Researcher: The target is a cupin from an Alphaproteobacteria bacterium: MTEQEFRDLASRDGFAEPALVEWGAGLINEEHTHDFTARIYVLSGELKIVCADRTSICQVGDHDALDAGTPHTEYVGTEGVAFLAARKSG

The starting nanobody, numbered sequentially, is: QVQLQESGGGLVQAGGSLRLSCAASGSTDDINSAGWYRQAPGKEREFVAAITRSGRTFYADSVKGRFTISRDNAKNTVYLQMNSLKPEDTAVYYCAVTLRSRPYDLYWGQGTQVTVSS

This is the structural model for those sequences.
Amino acid sequence: MTEQEFRDLASRDGFAEPALVEWGAGLINEEHTHDFTARIYVLSGELKIVCADRTSICQVGDHDALDAGTPHTEYVGTEGVAFLAARKSG
Amino acid sequence: QVQLQESGGGLVQAGGSLRLSCAASGSTDDINSAGWYRQAPGKEREFVAAITRSGRTFYADSVKGRFTISRDNAKNTVYLQMNSLKPEDTAVYYCAVTLRSRPYDLYWGQGTQVTVSS
């Protein structure tokens, strides 16, 4: 999936315009939930997403999605991460 | 409450240059990430360029090598240097930013018109 395809699909599916998010190397966002559905697309670096039943390692050009209410922990790679984050309520 | 003020648009001949500015005012919160988008008549809004707080930059393929996004954190201002302009660059250009306190929420400017004549 290309960056432009990610943006086009997010718009088609009713997601807000993707925000550019940057996290520093080695950051751990401890287990949390949110009340929105999220889609992400990694532009540089690496982001690991750990849920109860799966682990996803996203590198440049990878994408992932989390339904609202899904508990997860995020681990940022050694070079940080920059990614697009698209959000949709519910 | 943050207000975004775009400036620097106008009429320019093909091959010319313009520099757009986007300044945040009315708030003490700093710009986190920033981007430029554009919308031509009859078309959907499209991504142009984005910059992280640390200065990583990303560009749409149609503008790579011609446009440069930059920022001045001390002035809470984001810039788009547009060189080698083409008639197909004609559009309303919008600044969009996130704030440090709300890094996922986009705040949009009102837009500035760029018109490139042949």

Modeller: All structures and binding effects here are computed, not measured.

Researcher: Binder I51 in CDR2 grazes target L20, while F58 packs against L20, L43 and A82. Do I51→M and F58→L tend to improve or spoil binding?

Modeller: They spoil predicted binding badly. M51 still grazes L20, but L58 trades L20 and A82 for E3. Leucine probably covers this hydrophobic patch less well.

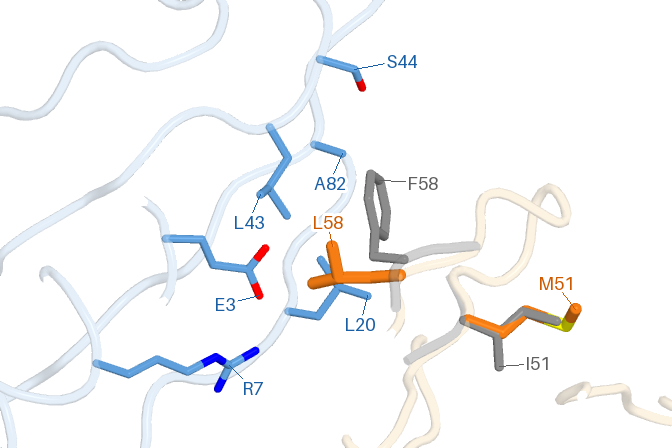
F58→L and I51→M near target L20, L43 and A82, with old side chains gray, new ones orange and target residues blue. These views use one predicted model apiece and draw its polar contacts as dashes; a bond that most other predictions lack is treated as absent in the text.

Researcher: Binder S33 in CDR1 rests on target L20 and hydrogen-bonds to its backbone; P103 in CDR3 brushes A19 and V21. Do S33→M and P103→M tighten or loosen the modelled complex?

Modeller: They loosen it greatly, leaving no reliable pose. Methionine may crowd position 33, though losing proline's rigidity could also matter.

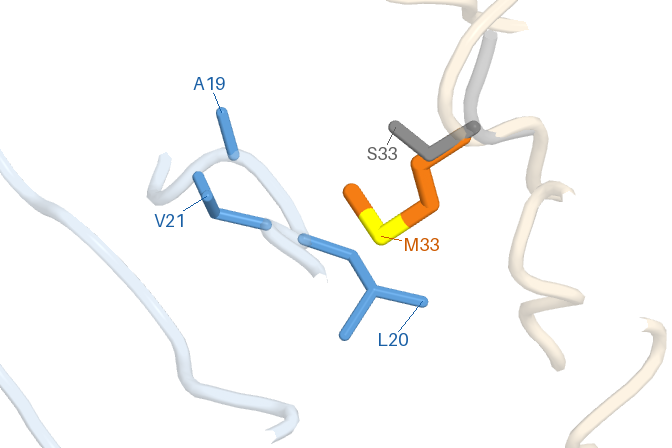
S33→M overlaid on the earlier pose, beside target A19, L20 and V21.

Researcher: Binder R53 in CDR2 only skims target E22, and T98 in CDR3 skims A19. Predict how R53→N and T98→N affect complex formation.

Modeller: It is predicted to be favoured, so this becomes the working design. N53 still skims E22, but N98 hydrogen-bonds to L20's backbone, and binder N32 to E22's. Satisfying this strand's backbone plausibly helps, though neither change is isolated.

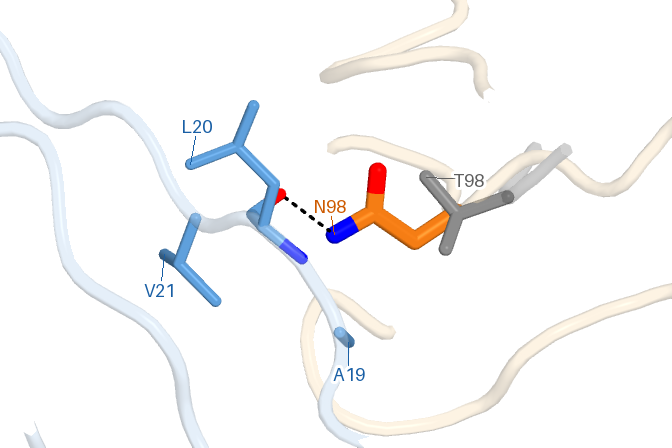
T98→N beside target A19, L20 and V21.

Researcher: Binder R56 in CDR2 salt-bridges target E22 and hydrogen-bonds to S44 and the E79 backbone; D105 in CDR3 salt-bridges R87. True or false: R56→N with D105→V would outperform the working design.

Modeller: False, it is predicted to underperform by far. Neither new residue keeps a steady contact, and the pose shifts. Removing two charge pairs may unmoor the binder.

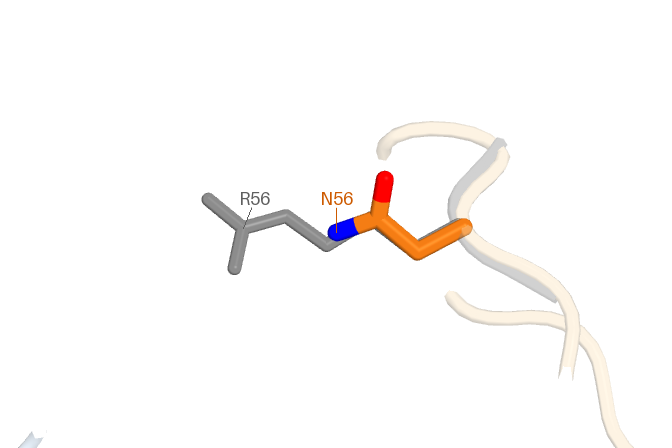
R56→N with the old binder overlaid on the new pose and no target residue close enough to draw.

Researcher: Binder S33 holds target L20, and N53 lightly touches E22. Are S33→W and N53→H expected to enhance or reduce affinity?

Modeller: They are expected to reduce it sharply, with no dependable pose. I suspect an indole cannot fit where serine meets the target backbone.

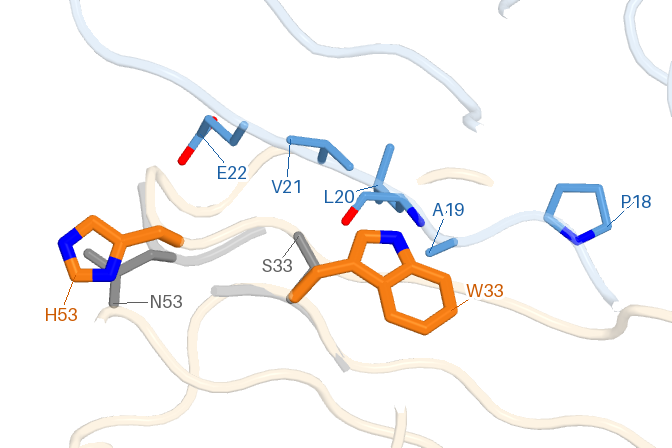
S33→W and N53→H overlaid on the earlier pose, along target P18 to E22.

Researcher: Binder Y104 in CDR3 lies against target V21, H34, F36, F83 and A85, while D105 pairs with R87. Do Y104→K and D105→H impair binding?

Modeller: Yes, predicted binding is severely impaired, and no convincing pose emerges. Lysine would bring charge into a largely hydrophobic patch, while histidine gives up the charge pair.

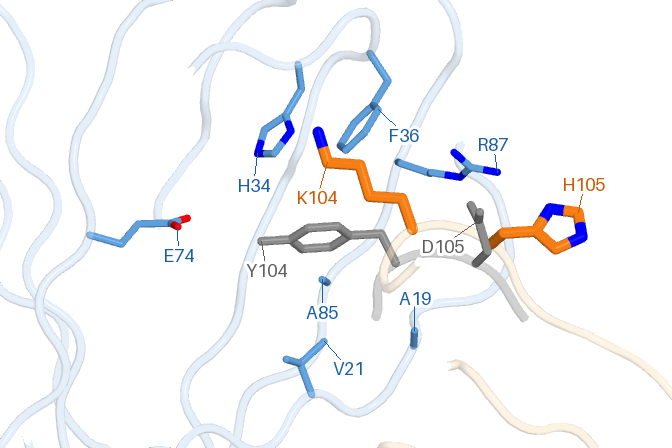
Y104→K and D105→H overlaid on the earlier pose, near target V21, F36, A85 and R87.

Researcher: Binder A34 in CDR1 has no stable target contact, and N53 just reaches target E22. Do A34→M and N53→W improve or spoil binding?

Modeller: They improve predicted binding, and both join the working design. W53 packs against E22 and hydrogen-bonds to its side chain and backbone. Binder Y104 exchanges V21 and H34 for A38, A86 and R87. Tryptophan's broad ring and NH donor probably help, though M34, still without contacts, might act indirectly.

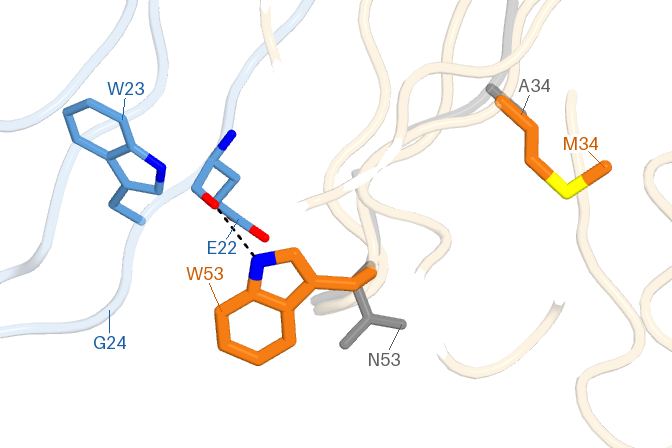
N53→W and A34→M, with target E22, W23 and G24.

Researcher: Binder Y104 now covers target F36, A38, A85, A86 and R87; L106, also in CDR3, meets E17 and A19. Do Y104→W and L106→F tighten or loosen the complex?

Modeller: The modelled complex loosens considerably. Yet W104 keeps those partners and F106 adds P18. Binder R45 and N98 lose some packing, but the contacts do not explain so large a drop.

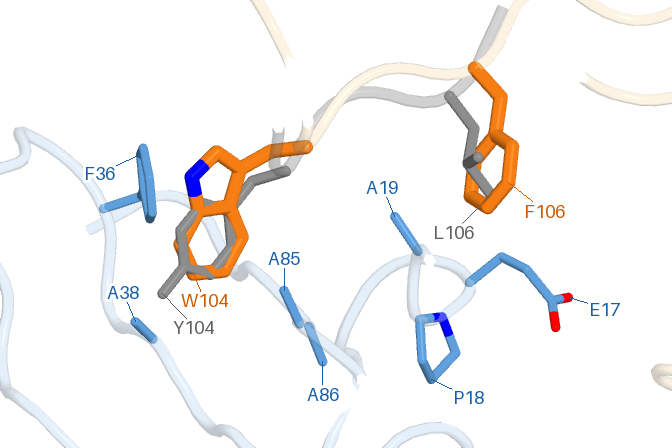
Y104→W and L106→F near target E17, A19, F36 and A85.

Researcher: Binder S54 in CDR2 hydrogen-bonds to target E22 through both backbone and side chain, and Y104 occupies the F36 patch. What do you predict for S54→Y with Y104→M?

Modeller: Complex formation is predicted to be strongly disfavoured. Y54 packs on E22 but keeps only the backbone bond, binder W53 loses both its hydrogen bonds, and M104 misses A86. Disrupted bonding around E22 may contribute.

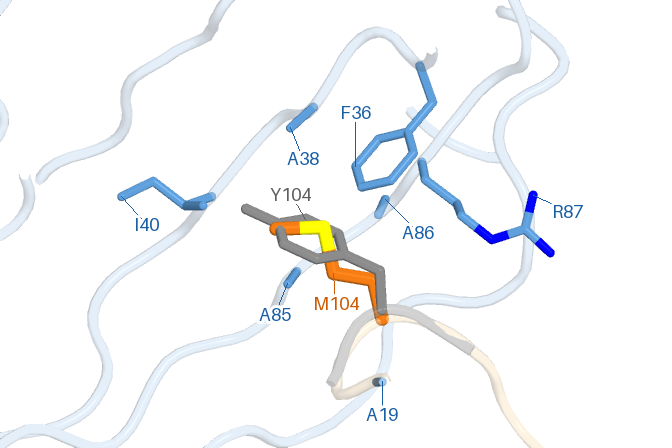
Y104→M among target F36, A38, A85, A86 and R87.

Researcher: Binder Y104 spans target F36 to R87 across that patch, and L106 contacts E17 and A19. True or false: Y104→T with L106→I would beat the working design.

Modeller: False, it is predicted to underperform. I106 keeps leucine's partners, but T104 reaches only R87. Threonine seems too short to cover the patch.

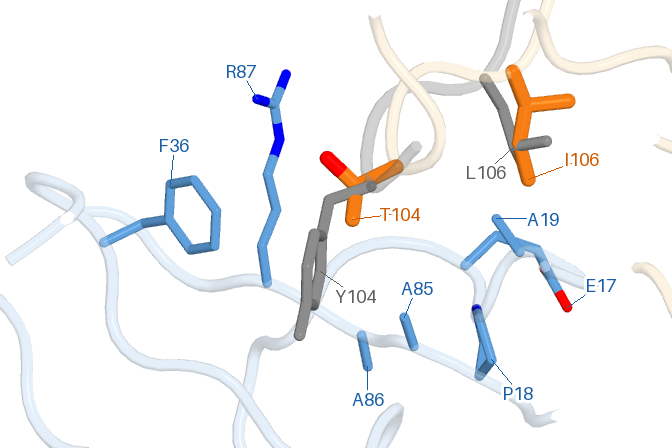
Y104→T and L106→I near target E17, A19, F36 and R87.

Researcher: Binder D29 in CDR1 makes no lasting contact, while D105 salt-bridges target R87. Are D29→S and D105→V expected to enhance or reduce affinity?

Modeller: Neither is expected, so the working design stays. S29 remains uninvolved, and V105 packs against R87. The salt bridge appears replaceable, pointing to R56→N in the earlier pairing, although that was on a different background.

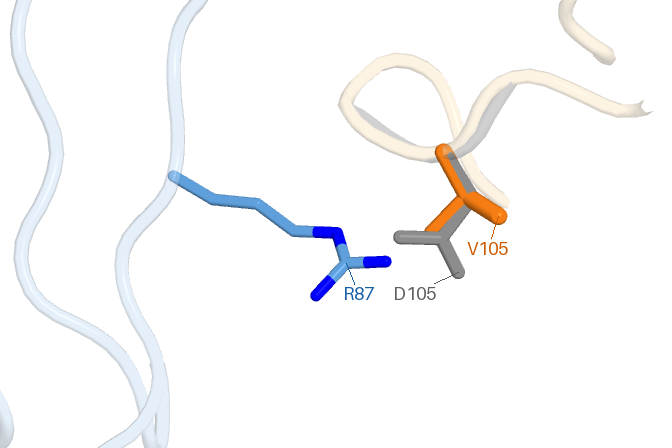
D105→V beside target R87.

Researcher: Binder F58 covers target L20, L43 and A82, and L106 rests on E17 and A19. Do F58→L and L106→V impair binding?

Modeller: Yes, heavily, in the model. L58 touches E3 and L20 but loses L43 and A82, while V106 barely reaches A19. Shrinking both side chains likely weakens packing in two places.

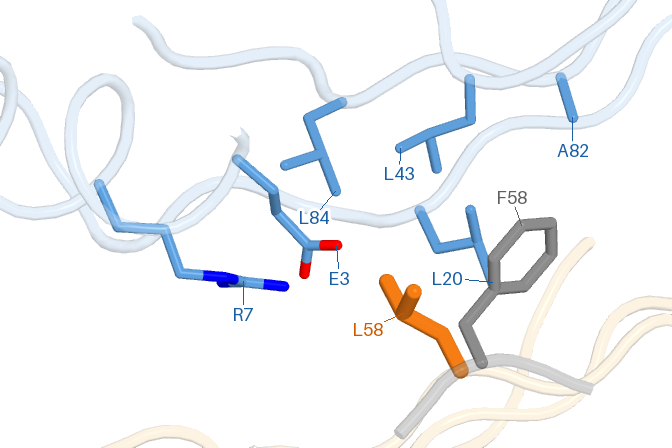
F58→L near target E3, L20, L43 and A82.

Researcher: In CDR1, binder N32 hydrogen-bonds to target E22's backbone, and S33 to L20's. Do N32→D and S33→D improve or spoil binding?

Modeller: They spoil it markedly in the prediction. D32 loses its bond. D33 swaps L20's backbone for E22's, placing negative charge near that glutamate, and binder W53 loses some of its hold there. Repulsion is a likely cause.

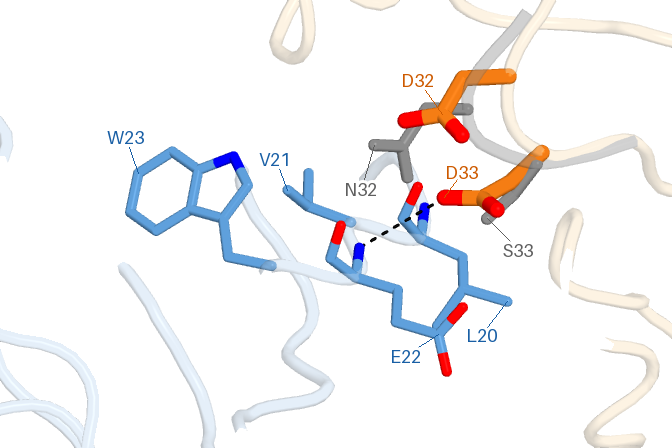
S33→D and N32→D along target L20 to W23.

Researcher: Binder S33 and F58 both lean on target L20, with F58 also reaching L43 and A82. Do S33→A and F58→A tighten or loosen the complex?

Modeller: They loosen the modelled complex. A33 still packs on L20 but has no hydroxyl to bond with, and A58 only brushes E3 and L20. Binder R45 also loses its salt bridge to E17. Any of these losses could matter.

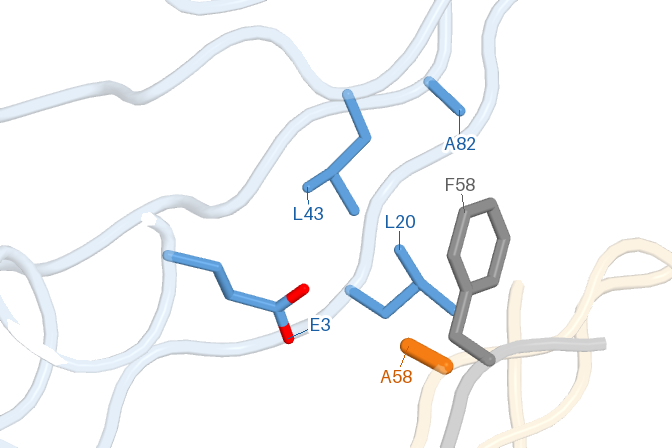
F58→A near target E3, L20, L43 and A82.

Researcher: Binder R102 in CDR3 has no steady partner, unlike F58 on target L20, L43 and A82. Predict the outcome of F58→L with R102→E.

Modeller: Complex formation is predicted to be disfavoured. E102 also finds no partner, while L58 keeps L20 and L43 but exchanges A82 for E3. Every F58→L variant loses A82, suggesting that the ring's reach matters.

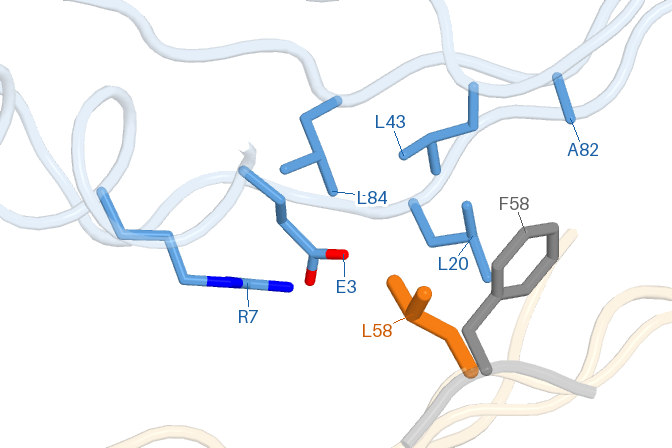
F58→L beside target E3, L20, L43 and A82.

Researcher: Binder W53 packs against and hydrogen-bonds to target E22, and D105 pairs with R87. True or false: W53→S with D105→G would outperform the working design.

Modeller: False, it is predicted to fall far behind, with no trustworthy pose. Serine probably cannot replace the indole's coverage, and glycine may make CDR3 too flexible.

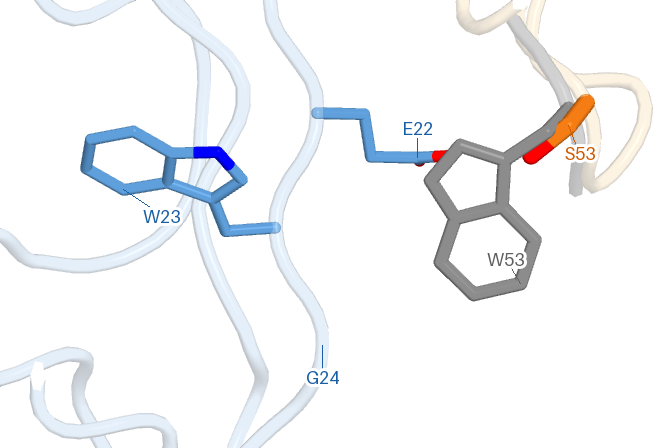
W53→S overlaid on the earlier pose, beside target E22, W23 and G24.

Researcher: Which design is best overall?

Modeller: The one carrying A34→M, R53→W by way of asparagine, and T98→N. It is predicted to bind far better than the start, with a confidently modelled interface: QVQLQESGGGLVQAGGSLRLSCAASGSTDDINSMGWYRQAPGKEREFVAAITWSGRTFYADSVKGRFTISRDNAKNTVYLQMNSLKPEDTAVYYCAVNLRSRPYDLYWGQGTQVTVSS

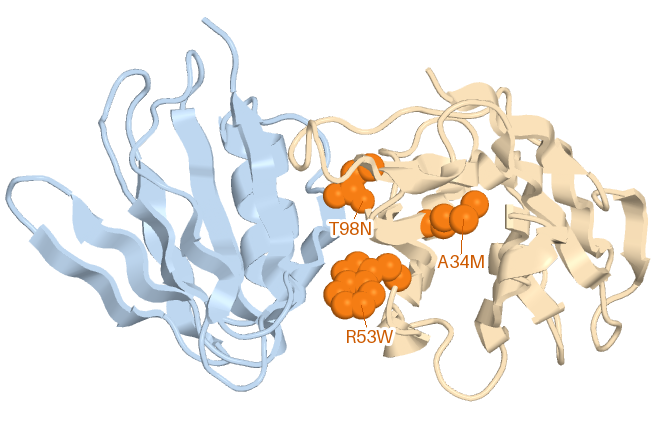
The final complex, with the target pale blue, the binder pale orange and side chains differing from the start as orange spheres.

Researcher: What does this target want from a binder?

Modeller: The predictions favour hydrogen bonds along its L20 to E22 strand, from a small serine at binder position 33 and asparagines at 32 and 98. Around target E22 they favour T52, W53 and S54, with R56 reaching S44.

They also favour aromatic cover on two largely hydrophobic patches: binder F58 over target L20, L43 and A82, and Y104 over F36, A38, A85 and A86. Binder L106 and framework residues Y37, R45 and W108 surround target E17. Position 105 tolerates aspartate or valine against R87.

The predictions argue against bulk at 33, acidic residues near target E22, and smaller side chains at 53, 58 or 104. Enlarging 104 and 106 together fares poorly too. Since the changes come in pairs, these single-position preferences remain inferences.